# Fitting a minibinder to a winged helix-turn-helix regulator

The binder covers a surface of helices and adjoining loops, where hydrophobic side chains lie among charged ones and exposed backbone offers hydrogen bonds. This surface belongs to the target, a winged helix-turn-helix transcriptional regulator from Alphaproteobacteria.

Target sequence: MEFRRLLHGLMSYGRMINDIRSYFAEMLGISGVQYEILMAVQRLEGTEGISVSDTANWIRRSPAFVTNEVKALRSARLLTKEKAQDDRRKVLLRLTSMARKRIAELAPVQRDVNDLLFETLSAGEFKTMVKLIDQLLPCGEKALHRIELLKLESGG

Starting minibinder, 64 residues: MTEEEARRELRRIARRLLRESGGRVTEEVRKAFYEAVYEIAEANGFNGSFISDVMSQPLVELAS

All complexes here are computed models, and the binding outcomes drawn from them are predictions, not measurements. Each step makes mutations in the binder and compares the result with the running best, initially the starting design.

## Step 1: R30K and S49T

Problem: Binder Arg30 rests against target Leu44 and Trp58, while binder Ser49 touches target Asp115 and hydrogen-bonds to its backbone. What do these conservative mutations do?

Solution: Predicted affinity is far lower, and the variant is dropped. It has no reliable placement on the target, so contacts cannot show which mutation is responsible.

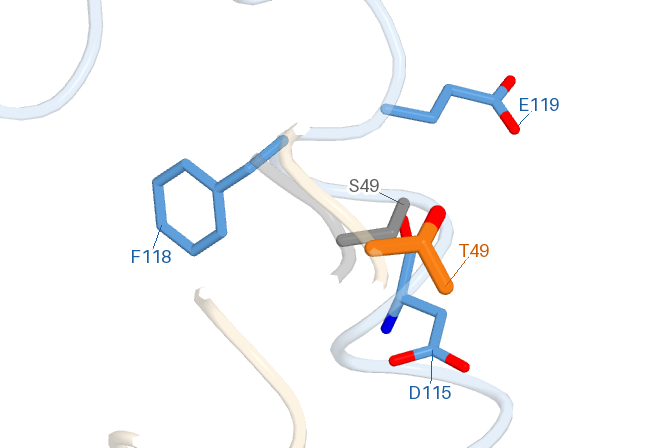
S49T overlaid on the earlier pose near target Asp115, Phe118 and Glu119, with the old side chain gray, the new one orange and target residues blue. Each close-up shows one of several predicted models, with close polar atoms joined by dashes; the description keeps to bonds found in a majority of the models.

## Step 2: R30H and A41I

Problem: In the binder's second helix, Arg30 meets target Leu44 and Trp58, and Ala41 grazes target Ala123. How do histidine and isoleucine compare?

Solution: The variant is a much poorer predicted binder and is discarded. Its position is uncertain; isoleucine may crowd a small space, but either mutation could be the cause.

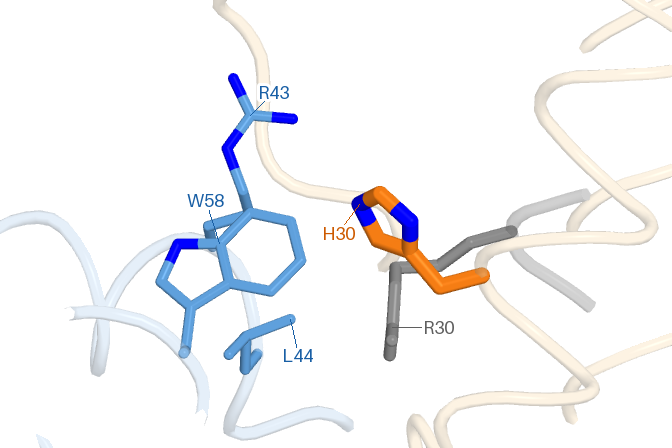
R30H beside target Arg43, Leu44 and Trp58.

## Step 3: E61A

Problem: Glu61, in the binder's fourth helix, only brushes target Gln42. What happens when it becomes alanine?

Solution: The mutation is predicted to weaken binding greatly and is not kept. No dependable complex emerges, a result that so faint an original contact does not explain.

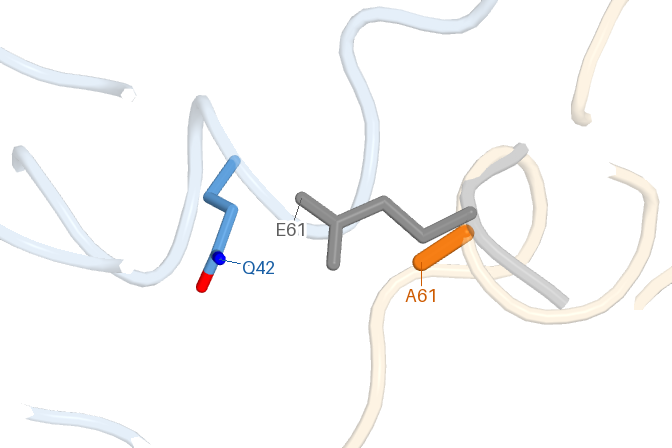
E61A overlaid on the earlier pose near target Gln42.

## Step 4: N47E

Problem: Binder loop residue Asn47 hydrogen-bonds to the backbone of target Glu119. How does glutamate fare here?

Solution: The variant is predicted to bind far worse, so the starting design stays. The model cannot place it reliably. Glutamate lacks asparagine's hydrogen-bond donor and would bring negative charge near target Glu119, both plausible costs.

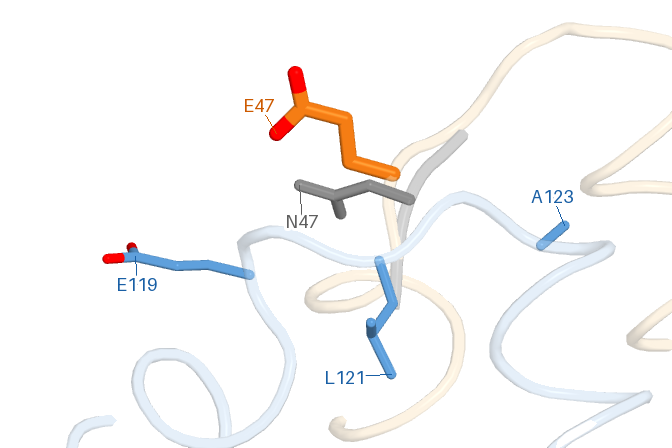
N47E overlaid on the earlier pose near target Glu119, Leu121 and Ala123.

## Step 5: G23Q and P58H

Problem: Binder Gly23 shares a backbone hydrogen bond with target Thr47, and binder Pro58 lies against target Gln42. What follows from replacing both loop residues?

Solution: Predicted affinity is about the same, and the running best stays. Binder His58 hydrogen-bonds to the backbone of target Gln42 and leans on target Arg43. However, binder Gln23 makes no lasting contact, and binder Val25 and Arg30 leave target Leu44. Gains and losses may cancel.

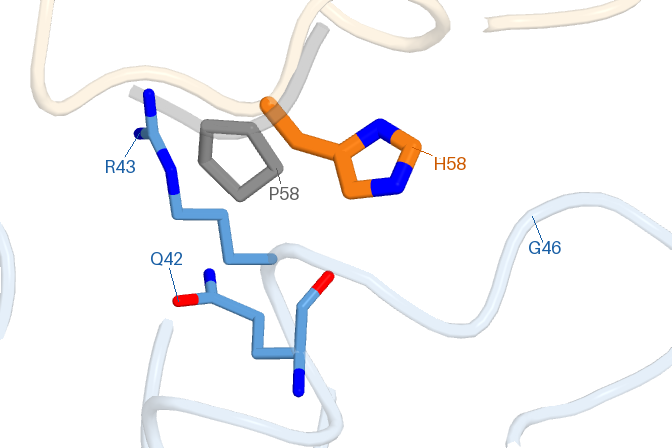
P58H beside target Gln42, Arg43 and Gly46.

## Step 6: Y38W and N47K

Problem: Binder Tyr38 sits against target Phe126 and Lys127, and binder Asn47 bonds to the backbone of target Glu119. What do a larger ring and a positive charge bring?

Solution: Together they are predicted to weaken binding sharply, and neither is kept. The binding arrangement is unresolved. Tryptophan may be too bulky, or lysine may be unable to reproduce asparagine's hydrogen bond.

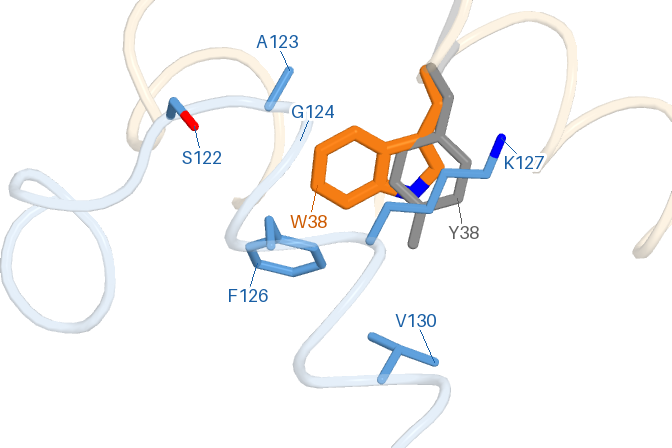
Y38W overlaid on the earlier pose near target Ala123, Phe126, Lys127 and Val130.

## Step 7: Y38N and P58N

Problem: Binder Tyr38 covers target Phe126 and Lys127, while binder Pro58 meets target Gln42. What if both become asparagine?

Solution: Predicted affinity is much lower, leaving the running best unchanged. No trustworthy pose is found. A small amide probably cannot replace the aromatic packing, though losing proline's rigidity could also contribute.

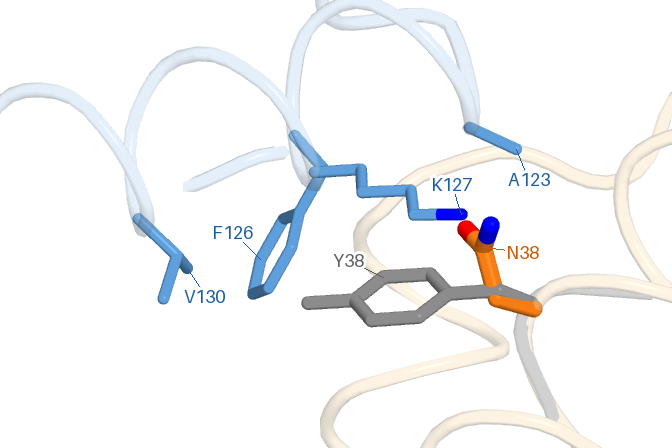
Y38N overlaid on the earlier pose near target Phe126, Lys127 and Val130.

## Step 8: R8A and D53F

Problem: Binder Arg8 has no consistent target contact. Binder Asp53 forms a salt bridge with target Arg111 but lies near the like charge of target Asp115. What comes of removing both binder charges?

Solution: The variant is a better predicted binder and becomes the running best. Binder Phe53 lies against target Arg111, while binder Ala8 stays out of contact. The ring probably suits arginine's flat face and relieves repulsion from target Asp115, although its effect is not separated from that of R8A.

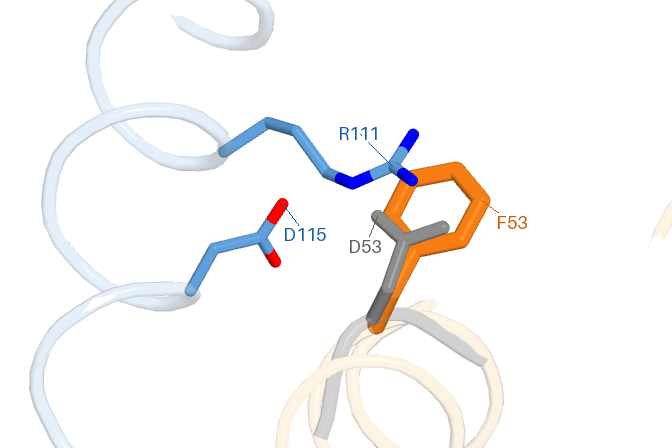
D53F beside target Arg111 and Asp115.

## Step 9: Y38F and F46W

Problem: Binder Tyr38 contacts target Phe126 and Lys127, and binder Phe46 skims target Ser122 and Ala123. How do different aromatic residues compare?

Solution: Predicted binding is essentially unchanged, and the pair is not adopted. Both new rings keep the old contacts, suggesting that the tyrosine hydroxyl is dispensable. Binder Glu35 gains a salt bridge to target Lys127 and binder Glu42 settles against target Ala123, without evident net benefit.

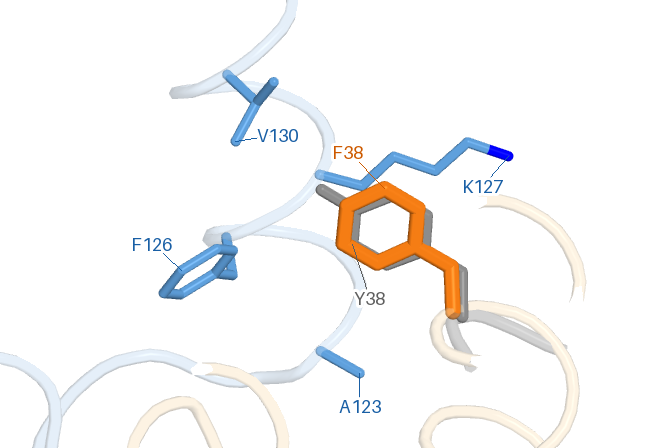
Y38F beside target Ala123, Phe126, Lys127 and Val130.

## Step 10: R30Y and I51V

Problem: Binder Arg30 lies along target Leu44 and Trp58, and binder Ile51 nestles against target Ala123 and Phe126. What do tyrosine and the smaller valine do?

Solution: Predicted affinity is higher, and both mutations join the running best. Binder Tyr30 hydrogen-bonds to the backbone of target Arg43 and rests on that residue and neighboring Leu44. Binder Val51 keeps isoleucine's partners, and binder Ser52 reaches target Phe126. The new bond, a closer fit of the third helix, or both may account for the gain.

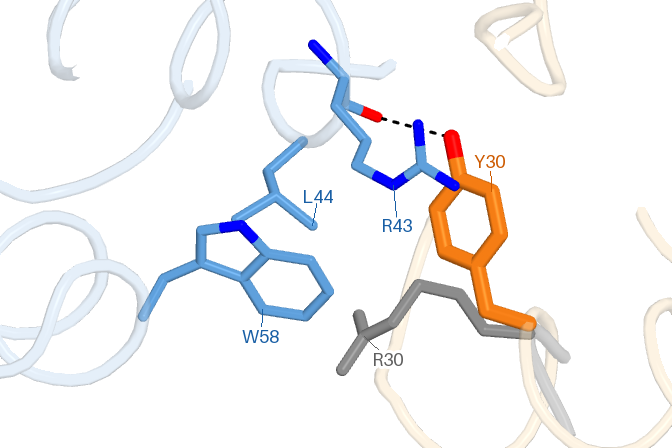
R30Y beside target Arg43, Leu44 and Trp58.

## Step 11: E42K

Problem: Binder Glu42 makes only glancing contact with target Ala123, Gly124 and Lys127. What does reversing its charge do?

Solution: The design is predicted to bind much worse and is set aside. Binder Lys42 just reaches target Ala123, and binder Phe46 loses its backbone hydrogen bond to that residue. Gains elsewhere, including a bond from binder Ser49 to the backbone of target Glu119, do not compensate. Repulsion from target Lys127 is a likely cause.

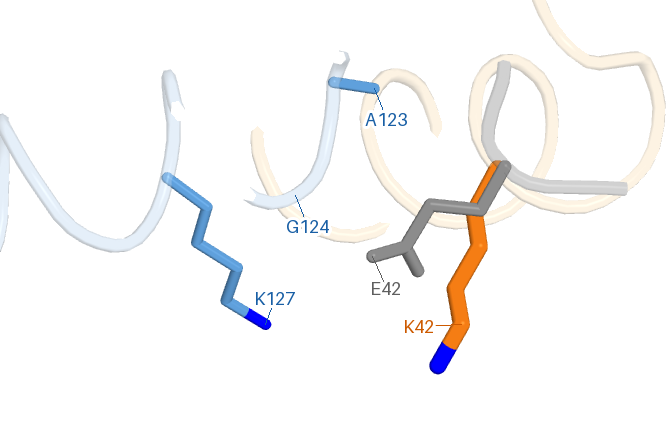
E42K beside target Ala123, Gly124 and Lys127.

## Step 12: A41L and Q57V

Problem: Binder Ala41 and Gln57 lightly touch target Ala123 and Arg43, respectively. How do more hydrophobic side chains fare?

Solution: This is a far poorer predicted binder, so the running best stands. Both contacts remain marginal. Some packing is added elsewhere, but binder Asn47 loses its bond to the backbone of target Glu119. Bulk at binder position 41 might displace the nearby loop, though Q57V cannot be excluded.

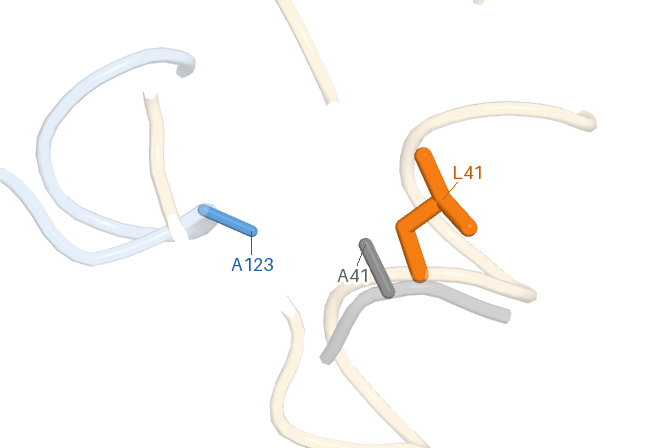
A41L beside target Ala123.

## Step 13: R7V

Problem: Arg7, in the binder's first helix, sits near target Arg111, which is also positive. What is the effect of valine?

Solution: The mutation is predicted to strengthen binding and is carried forward. Binder Val7 has no persistent target contact, binder Ser52 leaves target Phe126, and binder Ser56 loses a backbone hydrogen bond to target Arg43. With no contact gained, relief of charge repulsion is the likeliest explanation.

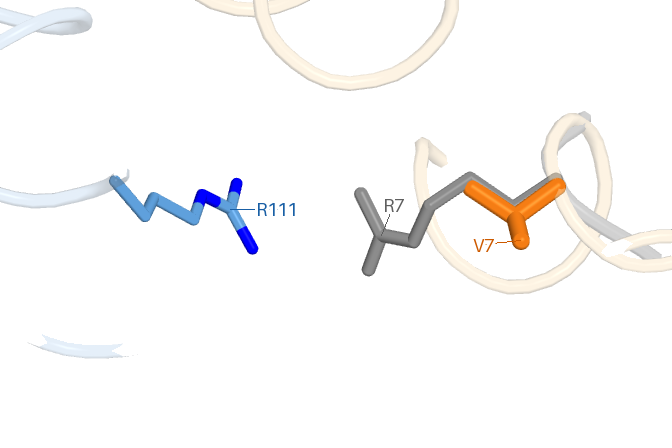
R7V near target Arg111.

## Step 14: A41E and P58Y

Problem: Binder Ala41 grazes target Ala123, and binder Pro58 rests on target Gln42. What happens with an acid and an aromatic ring in their places?

Solution: Predicted affinity falls steeply, and both are rejected. The modeled placement is too uncertain to interpret. Every larger residue tried at binder position 41 accompanies a loss, hinting at limited room, but each comes with another mutation.

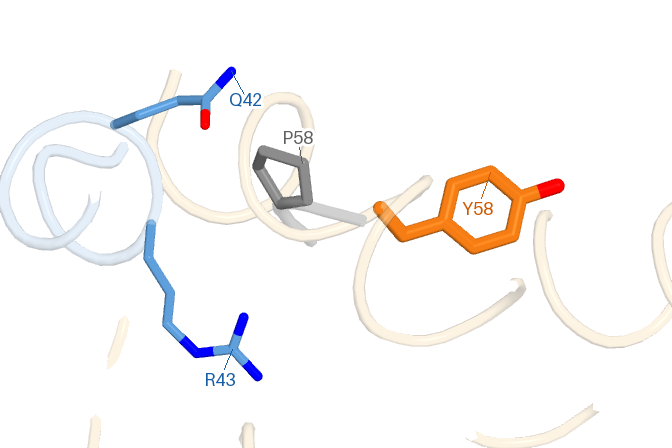
P58Y overlaid on the earlier pose near target Gln42 and Arg43.

## Step 15: E35Q and F53I

Problem: In the running best, Glu35 scarcely reaches target Lys127, and Phe53 lies against target Arg111. How do glutamine and isoleucine compare?

Solution: The variant is predicted to bind far worse and is dropped. Binder Gln35 keeps the faint contact, and binder Ile53 touches target Arg111 and Asp115. A branched side chain may match arginine less well than a flat ring, or losing the negative charge near target Lys127 may matter.

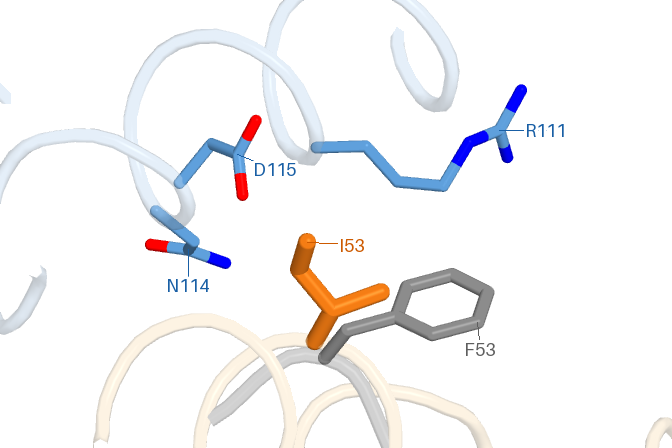
F53I beside target Arg111, Asn114 and Asp115.

## Step 16: Y34N and G48D

Problem: Binder Tyr34 hydrogen-bonds to target Arg43, and binder Gly48 bonds backbone to backbone with target Leu121. What follows from shortening one and enlarging the other?

Solution: A much poorer predicted binder results, and it is not retained. It finds no convincing pose. Asparagine may fall short of target Arg43, while aspartate may obstruct the close backbone approach that glycine allows.

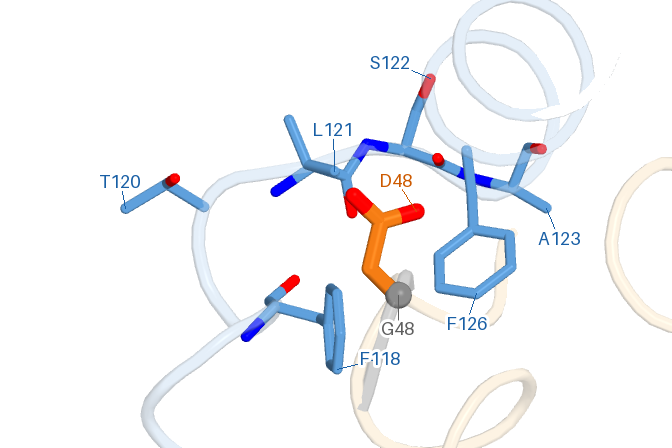
G48D overlaid on the earlier pose near target Phe118, Leu121 and Phe126.

## Step 17: S49Q and F53M

Problem: Binder Ser49 touches target Asp115 and bonds to its backbone, while binder Phe53 covers target Arg111. What do long, flexible replacements do?

Solution: They are predicted to weaken binding greatly, so the running best remains. Binder Gln49 still touches target Asp115 but lacks the hydrogen bond, and binder Met53 leaves target Arg111, merely brushing target Asp115. Either loss could explain the decline.

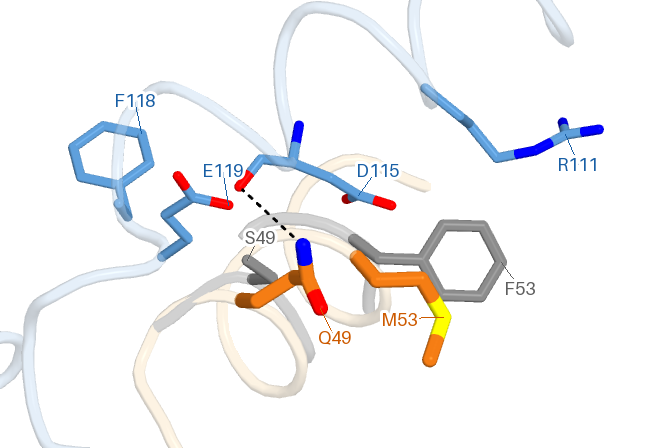
S49Q and F53M beside target Arg111, Asp115, Phe118 and Glu119.

## Step 18: V51R and F53D

Problem: Binder Val51 fits against target Ala123 and Phe126, and binder Phe53 against target Arg111. What if both become charged?

Solution: Predicted affinity is far lower, and neither mutation is kept. The complex cannot be modeled with confidence. Arginine probably forces bulk and charge into a hydrophobic patch, and aspartate may restore repulsion from target Asp115.

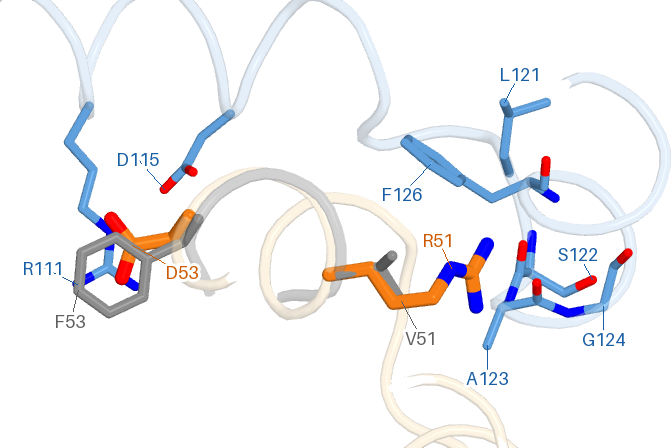
V51R and F53D overlaid on the earlier pose near target Arg111, Asp115, Ala123 and Phe126.

## What this target wants from a binder

The overall best design comes from step 13 and carries R7V, R8A, R30Y, I51V and D53F. It is predicted to bind far better than the start, with a confidently modeled interface.

Final sequence: MTEEEAVAELRRIARRLLRESGGRVTEEVYKAFYEAVYEIAEANGFNGSFVSFVMSQPLVELAS

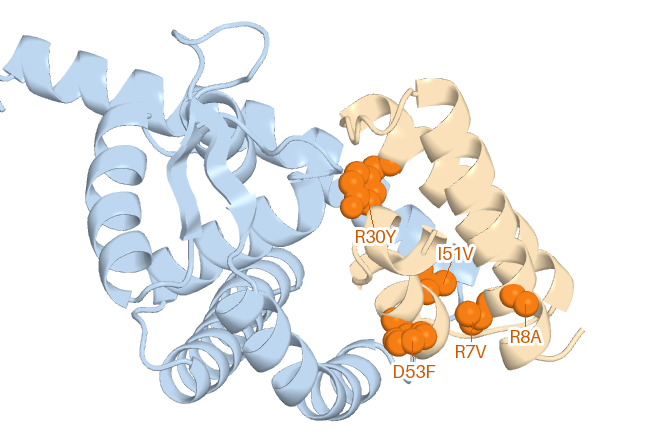
The final complex, with the target pale blue, the binder pale orange and side chains that differ from the start as orange spheres.

The predictions favor an interface carried by the binder's second and third helices and the loop between them, although paired mutations leave many individual contributions uncertain. Aromatic residues appear to suit the broad contacts: binder Tyr30 on target Arg43 and Leu44, binder Tyr34 bonding to target Arg43, and binder Phe53 on target Arg111. Target Phe126 accepts tyrosine or phenylalanine at binder position 38 and a compact hydrophobic residue such as valine at position 51.

Where the binder meets the target's backbone, the models favor keeping binder Phe46, Asn47, Gly48 and Ser49, which hydrogen-bond to target Ala123, Glu119, Leu121 and Asp115, respectively. At the binder's margins, they favor a small Ala41, acidic Glu42 and Glu61, and an uncharged residue at position 7.

The predictions argue against positive charge near target Arg111 or Lys127, larger residues at binder positions 47 to 49, charge at position 51, and giving up the rings at positions 38 and 53.